# Designing a minibinder against UspA

The target is universal stress protein UspA from Gammaproteobacteria.

Target sequence: MFKTILMPIDLQETHLAVKAVKIAIDEARKHSAEIHVLTVIPGFGMPLVSTFFPDNTIKDAMKTVAKELKKYIASNIPNDITTHPHIAEGSPAERILNLAEKLKSDLIIIPSHAQSLGQVFLGSCAAKVVEHARCSVMVIKG

Starting minibinder: MSEEEFKEMKKQVKKSIDFAIFLLYLAILYFKQGDYKKAKKFFKAYIKTLKIVIEMIEELEKEEQ

Folding the sequences together gives this model.
Amino acid sequence: MFKTILMPIDLQETHLAVKAVKIAIDEARKHSAEIHVLTVIPGFGMPLVSTFFPDNTIKDAMKTVAKELKKYIASNIPNDITTHPHIAEGSPAERILNLAEKLKSDLIIIPSHAQSLGQVFLGSCAAKVVEHARCSVMVIKG
Amino acid sequence: MSEEEFKEMKKQVKKSIDFAIFLLYLAILYFKQGDYKKAKKFFKAYIKTLKIVIEMIEELEKEEQ
């Protein structure tokens, strides 16, 4: 039975997560599970780019994203379901797999981004997660 | 440049584009919140990042010839 659900969410594309969030809520209620919501922000692409930003710029960005994630959870997941926000920086697939291992998650629910050119750049990492995860993975096309 | 350097530059361009899109997201978010000082800061960062991306694409363009 699923007790620890990991659900990555792209705050830039929350419309793609509507169905996945509904399914995660249903699974959590069915199994009395907790939901871990992860947002991965992109890292710096180039060392030179990082020299244009003050040291605190990324910290401020992380704090802002954490605040938006908490708002998202409060608005979209009933408060009777135990929910934990998580923010990471880097490659989405790697961060999802690392957190799933750390939490010993038994289910990963991934909203899919499979259909557009913009998806290629911000992209669904579903294939990598399915290939490398040590737990069940549910890919929700929405 | 070498084949490996070309492949790595393409990878870095893609990462830099993803970062620029994230900066734009933050700029718009701060604008909606009324924090125009931060909104301007992140719009400027977005523009700087795109200029670097264009320079890198120009280098890739030269290698196609």

Every structure and binding effect described here is computed, and none has been measured.

## The hydrophobic face of the two helices

Round 1 makes Y25W/A45L/I52Y, and the predicted effect is strongly positive. On the binder's first helix, W25 lies against target L11 and Q12, as the tyrosine did. On the second, L45 inherits alanine's contact with target F53, while Y52 keeps target F52 and trades V49 for L48. Binder L26 also reaches target T64. The larger side chains probably cover this surface more fully, though none can be credited alone. This design becomes the reference.

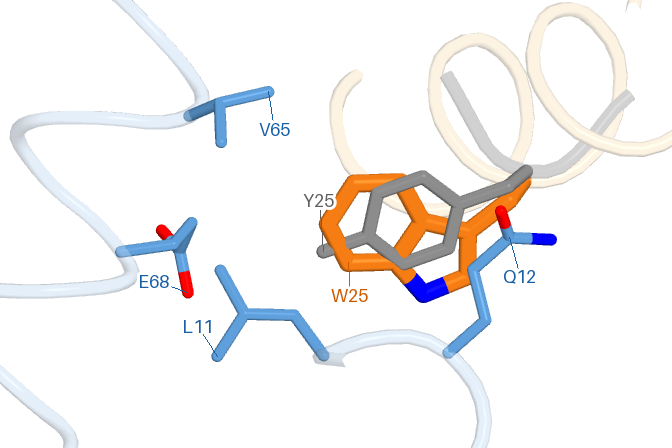
Y25W beside target L11, Q12, V65 and E68, with the old side chain gray, the new one orange and target residues blue. Only one of the repeated predictions is pictured each time, with dashes for its possible hydrogen bonds; some don't hold up in repeat predictions, and the text doesn't count them.

In round 2, F19M/I28K leaves predicted binding about the same. Methionine takes over the ring's contacts with target P42, F44 and F53, suggesting that this hydrophobic patch does not require an aromatic partner. Position 28, further along the first helix, has no lasting contact with UspA as either residue. The reference stays.

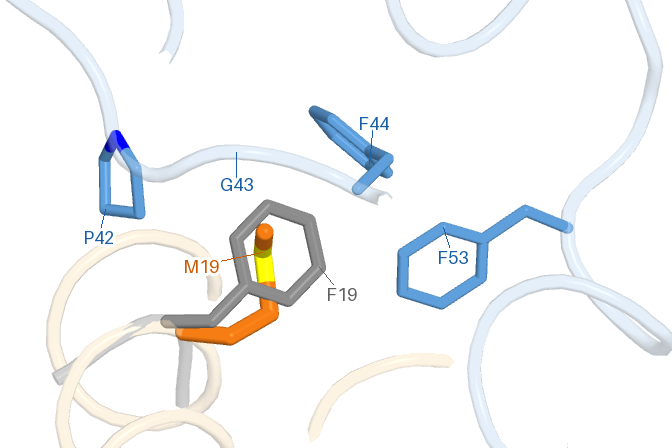
F19M among target P42, G43, F44 and F53.

With F22N/L23Q/W25Q, round 3 gives a far poorer predicted binder. In the reference, F22 rests on target I41, P42 and V65, L23 on target F53, and W25 on target L11 and Q12. The variant cannot be placed reliably on UspA, plausibly because polar amides replace so much of the first helix's hydrophobic face.

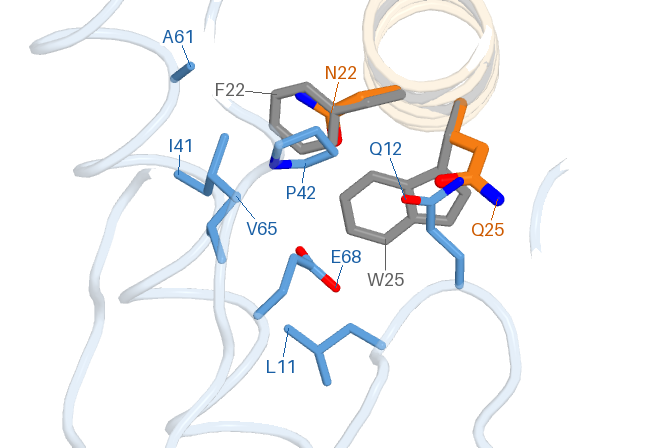
F22N and W25Q, with the variant superposed on the reference pose, near target L11, Q12, I41, P42, A61, V65 and E68.

## Along the first helix

Round 4 tries Q12A/Q33L, which is computed to be highly unfavorable. Binder Q12 only grazes target M46, and alanine finds no steady partner. L33 still meets target E68 but cannot make glutamine's hydrogen bond. The binder shifts, bringing F19 and F22 onto target I58 while F22, W25 and L26 lose target V65, L11 and T64, respectively. Setting a hydrocarbon against a carboxylate may be part of the cost.

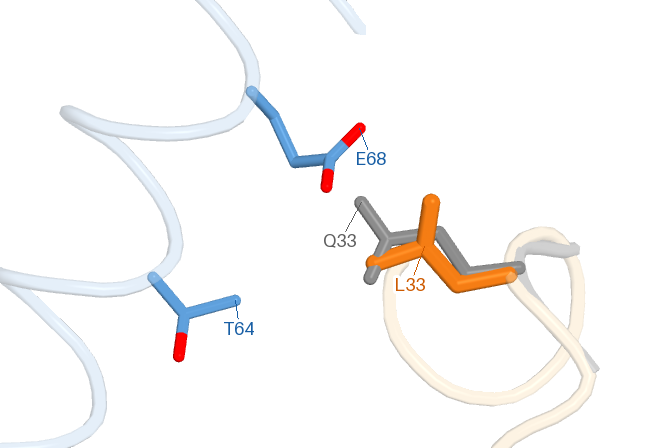
Q33L near target T64 and E68, with the old binder superposed on the new pose.

The F19Y/F22E design of round 5 is expected to be a much weaker binder. The original phenylalanines cover target I41, P42, F44, F53 and V65, and the variant has no dependable placement. Burying a carboxylate among those side chains should be expensive, although the added hydroxyl at binder position 19 could also contribute.

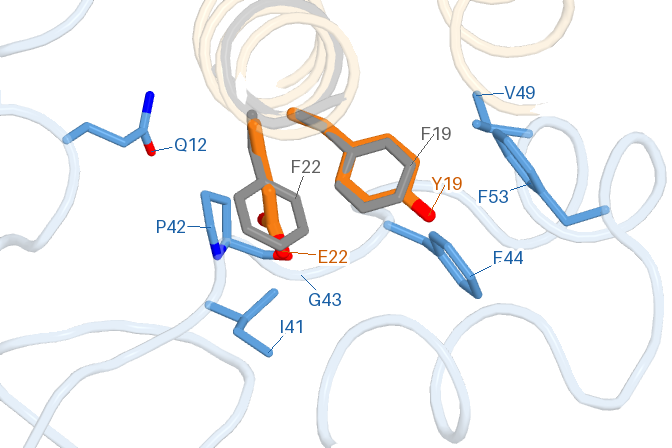
F22E and F19Y, with the variant overlaid on the reference pose, near target Q12, I41, P42, G43, F44, V49 and F53.

Round 6 brings K15R/F19I/L45M, with an essentially neutral predicted effect. Where lysine only brushes target G43, R15 hydrogen-bonds to its backbone and leans on target M46. I19 preserves the phenylalanine's contacts, and M45 adds target T57 to F53. Extra contacts from flexible side chains may not repay the cost of ordering them, and these mutations are not kept.

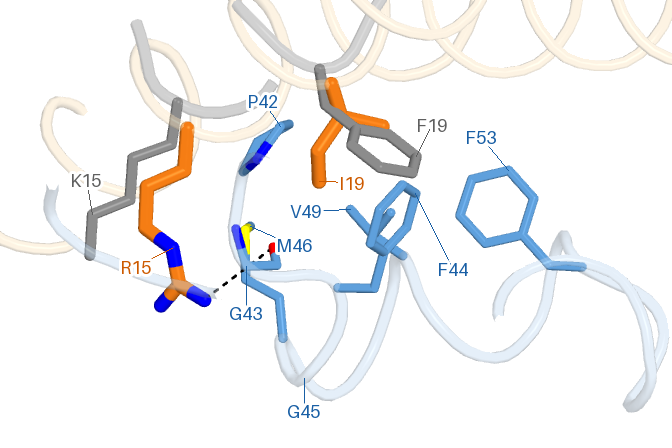
F19I and K15R with target P42, G43, F44, G45, M46, V49 and F53.

For S16P/L26I/Y52A in round 7, the predicted effect is negative. P16 picks up target F44, but I26 loses target A61 while keeping T64. A52 gives up target L48 and hardly reaches F52, and the hydrogen bond from binder Q33 to target E68 disappears. Lost packing is a likely cause, and proline may also strain the first helix.

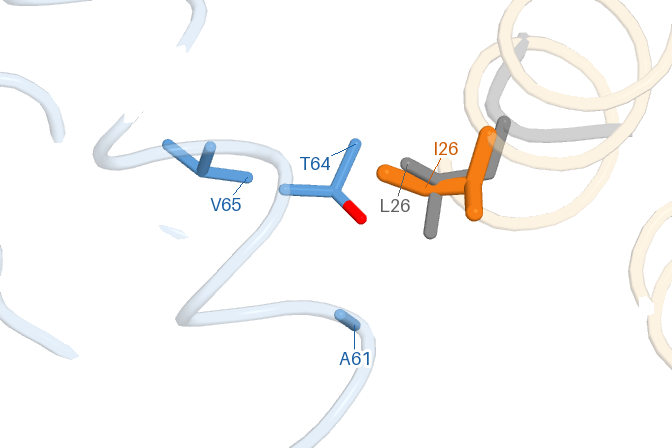
L26I against target A61, T64 and V65.

Round 8, K15L/L29V, makes no appreciable difference to predicted binding. L15 settles against target M46, and V29 keeps leucine's contact with target E68. Binder F19 and W25 gain target M46 and E68, respectively, and binder K38 forms a salt bridge with target D60. The contacts do not explain why these gains bring no benefit. The round 1 design remains the reference.

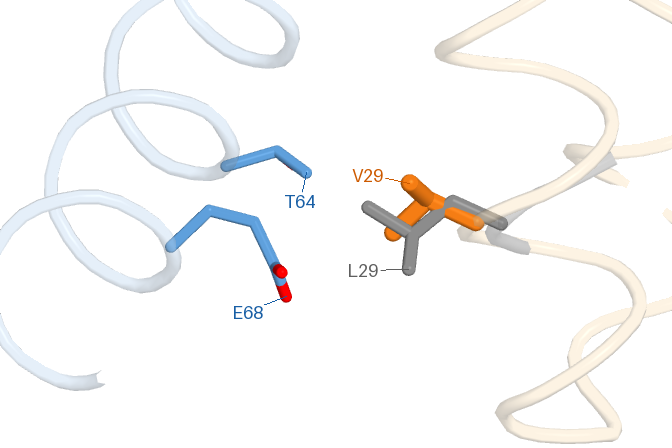
L29V beside target T64 and E68.

In round 9, L23A/L26V/T49S is computed to be strongly unfavorable. The reference uses L23 against target F53 and L26 against target A61 and T64, while its T49 has no consistent partner. No reliable complex emerges for the variant. Shortening both leucines probably leaves the middle of the interface underfilled.

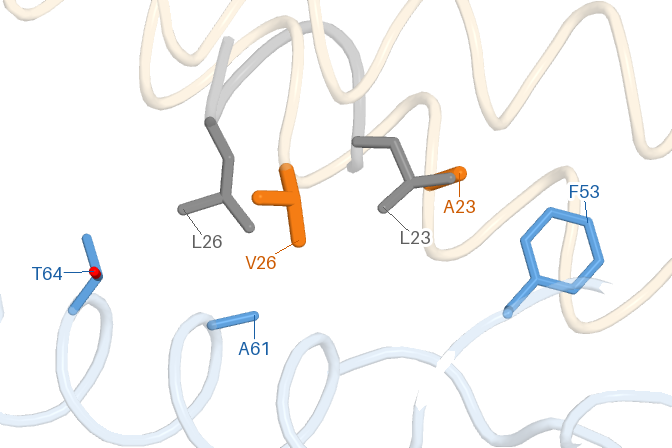
L26V and L23A with target F53, A61 and T64.

## Around target F44 and F53

Round 10 combines F19Y/L45M/Y52L and yields a much poorer predicted binder. Y19 leaves target P42 and F44 for P47, S50 and I58, retaining F53. M45 adds target T57, and L52 exchanges target L48 for V49. The binder moves, and despite new contacts through its Q12 and I21, its F22, L23 and W25 lose target V65, F53 and L11, respectively. Both Y19 designs fare badly, so a hydroxyl may suit this patch poorly, but neither isolates it.

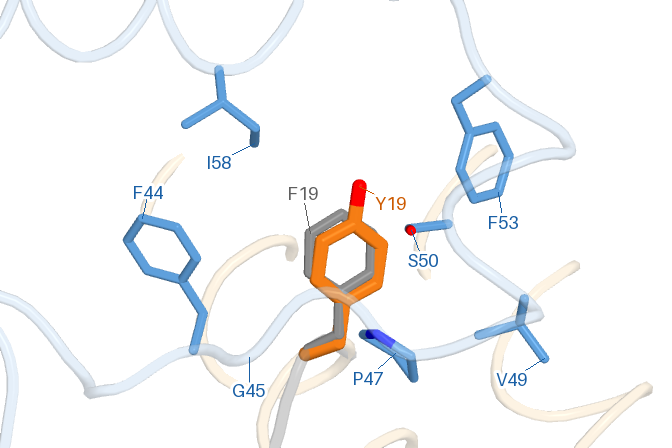
F19Y, with the old binder overlaid on the new pose, among target F44, G45, P47, V49, S50, F53 and I58.

F19M/I21K, in round 11, has a positive predicted effect and becomes the reference. M19 holds target P42, F44 and F53 as phenylalanine did, K21 skims target Q12 as isoleucine did, and binder W25 gains target E68. F19M also appears in the neutral round 2, which suggests that the placement of the lysine matters. The contacts of K21 itself do not explain the gain.

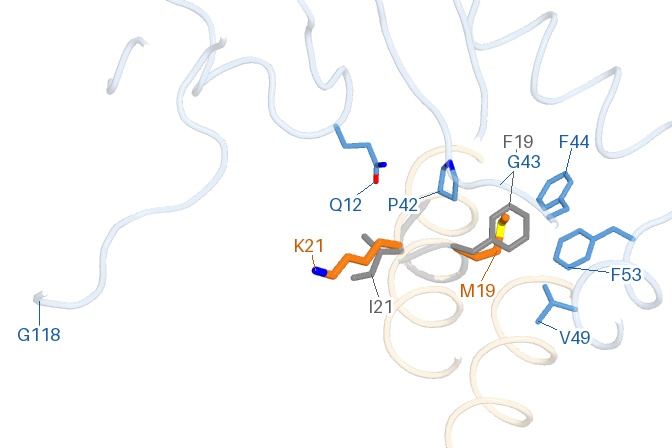
F19M and I21K with target Q12, P42, G43, F44, V49, F53 and G118.

Round 12 tests L29V/K41Q/L45A, and the result is expected to be a weaker binder. Binder K41 has a hydrogen bond to target T57 and a salt bridge with D60, which glutamine exchanges for contact with F53. V29 still meets target E68, and A45 sits against target F52 and F53, which leucine only brushes in this reference. Binder M19 slides from target F44 and F53 to M46 and V49. Either the lost charge pair or the rearranged packing could be responsible.

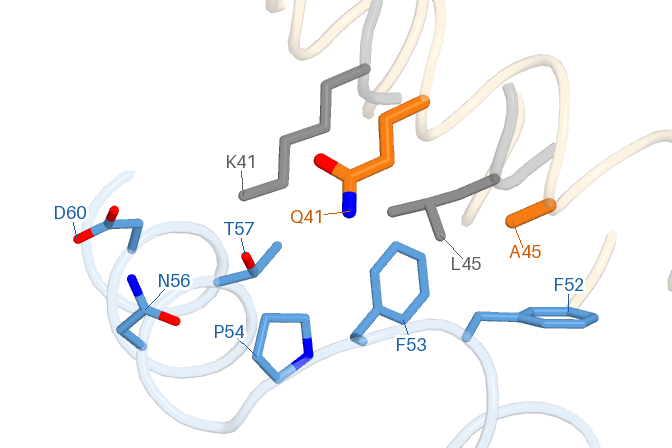
K41Q and L45A near target F52, F53, P54, N56, T57 and D60.

## Facing the target helix at T64 and E68

The predicted effect of F22H/Y30Q/K48P in round 13 is strongly negative. H22 keeps target I41 and P42 but loses A61 and V65, and Q30 loses tyrosine's hydrogen bond to target T64. P48 contacts target F52, though proline may distort the second helix. Every polar replacement of binder F22 so far accompanies a large loss, consistent with a site that needs a hydrophobic side chain.

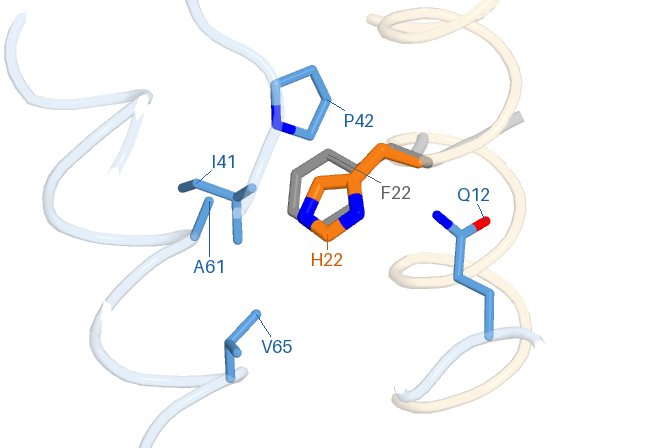
F22H among target Q12, I41, P42, A61 and V65.

Round 14 introduces W25S/L29H, giving a far poorer predicted binder. Tryptophan spans target L11, Q12 and E68, whereas serine reaches only Q12, albeit with a hydrogen bond. H29 keeps target E68 and adds T64. These new contacts apparently cannot replace the broad surface of the indole, and the histidine may carry its own cost.

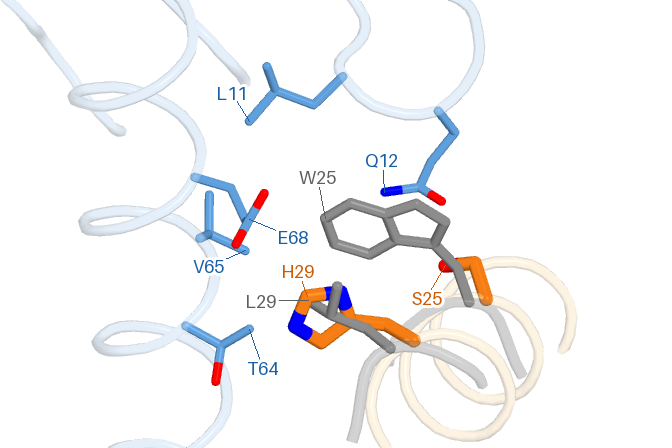
W25S and L29H with target L11, Q12, T64, V65 and E68.

In round 15, Y30E/K48I is computed to be favorable, and both mutations join the reference. E30 preserves tyrosine's packing and hydrogen bond with target T64, so the ring seems dispensable. I48 rests against target F52, which lysine scarcely reaches, and this hydrophobic pairing is a plausible source of the gain. Nearby, binder T49 gains target L48, and binder F42 moves from target T57 to D60.

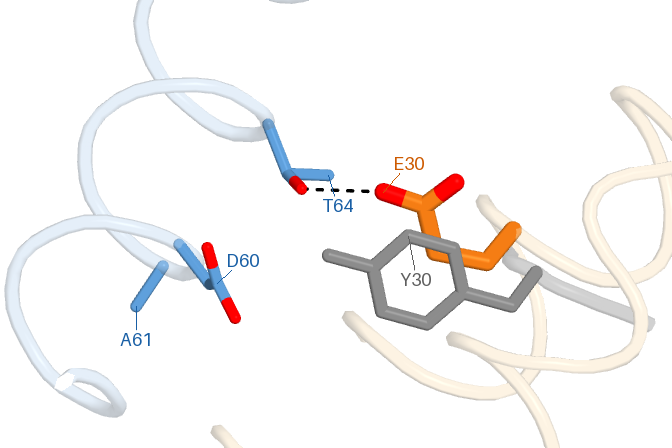
Y30E beside target D60, A61 and T64.

Round 16 makes Q33E/F42M/L45R, and the design is expected to be a much weaker binder. Q33 hydrogen-bonds to target K67 in this reference; glutamate instead pairs with target K71 but lies close to the like-charged E68. M42 moves from target D60 to T57. R45 stays on target F53 and hydrogen-bonds to the backbone of F52. Repulsion, together with a charge on a hydrophobic patch, may outweigh the new polar bonds.

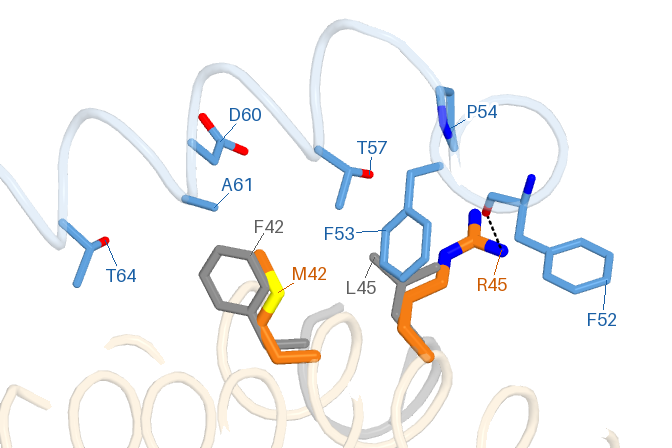
L45R and F42M with target F52, F53, P54, T57, D60, A61 and T64.

D18R/L29Y/L45H, in round 17, has a large negative predicted effect. Aspartate only grazes target P42, whereas R18 lies on target P42 and P92 and hydrogen-bonds to the backbones of V40 and G90. Y29 adds a hydrogen bond to target E68, and H45 keeps target F53. Meanwhile, binder F22 loses target F44, and binder Y52 loses target F52. The contacts do not readily explain so large a drop, though burying polar groups while losing aromatic packing could contribute.

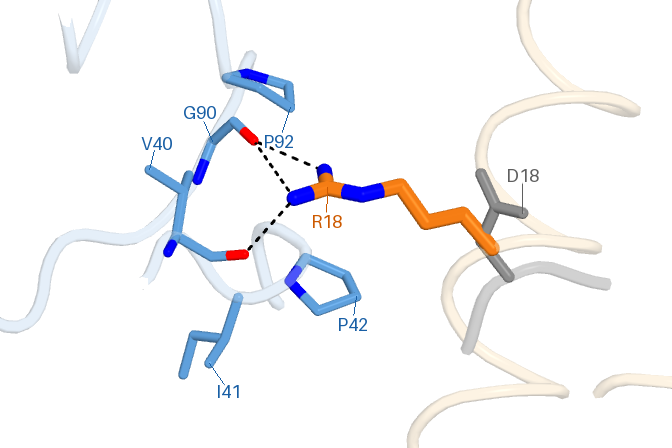
D18R near target V40, I41, P42, G90 and P92.

Round 18 tries K15Q/L29A/E63A and produces a better predicted binder, which becomes the reference. Q15 has less hold on target M46 than lysine, and binder position 63 has no steady partner before or after. A29 keeps target E68 but releases T64, while binder W25 gains a hydrogen bond to the backbone of target L11. A smaller neighbor one helical turn away may let the indole settle, though L29A is never tested alone.

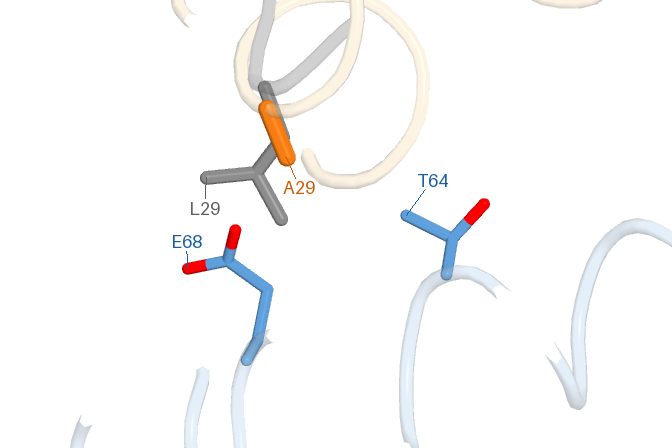
L29A beside target T64 and E68.

## The whole interface

The round 18 design is the best overall and a far better predicted binder than the start, with a confidently modelled interface. It carries K15Q/F19M/I21K/Y25W/L29A/Y30E/A45L/K48I/I52Y/E63A.

Final sequence: MSEEEFKEMKKQVKQSIDMAKFLLWLAIAEFKQGDYKKAKKFFKLYIITLKYVIEMIEELEKAEQ

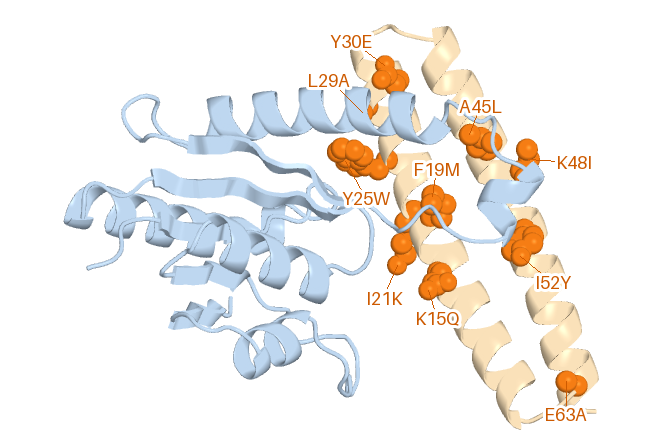
The final complex, with the target pale blue, the binder pale orange and side chains that differ from the start as orange spheres.

Because the mutations come in groups, preferences at single positions are inferences. The predictions favor a hydrophobic core on the binder's first helix: phenylalanine at 22 against target I41, P42, F44, A61 and V65, and tryptophan at 25 across target L11, Q12, V65 and E68. Leucine at 23 covers target F53, and leucine at 26 covers target A61 and T64. Binder position 19 suits a nonpolar residue near target F44 and F53, with methionine retained and phenylalanine or isoleucine apparently tolerated.

On the second helix, the predictions favor L45, I48 and Y52 over the hydrophobic patch formed by target L48, F52 and F53. At the polar rim they favor a small residue at binder position 29, E30 facing target T64 and K67, and a neutral Q33, whose amide can hydrogen-bond to target K67, E68 or K71.

They disfavor polar residues at binder positions 22 and 45, smaller side chains at 23, 25, 26 and 52, tyrosine at 19, histidine or tyrosine at 29, leucine or glutamate at 33, and proline within either helix. Designs that preserve the hydrophobic core generally fare better in the predictions than those that trade part of it for new hydrogen bonds.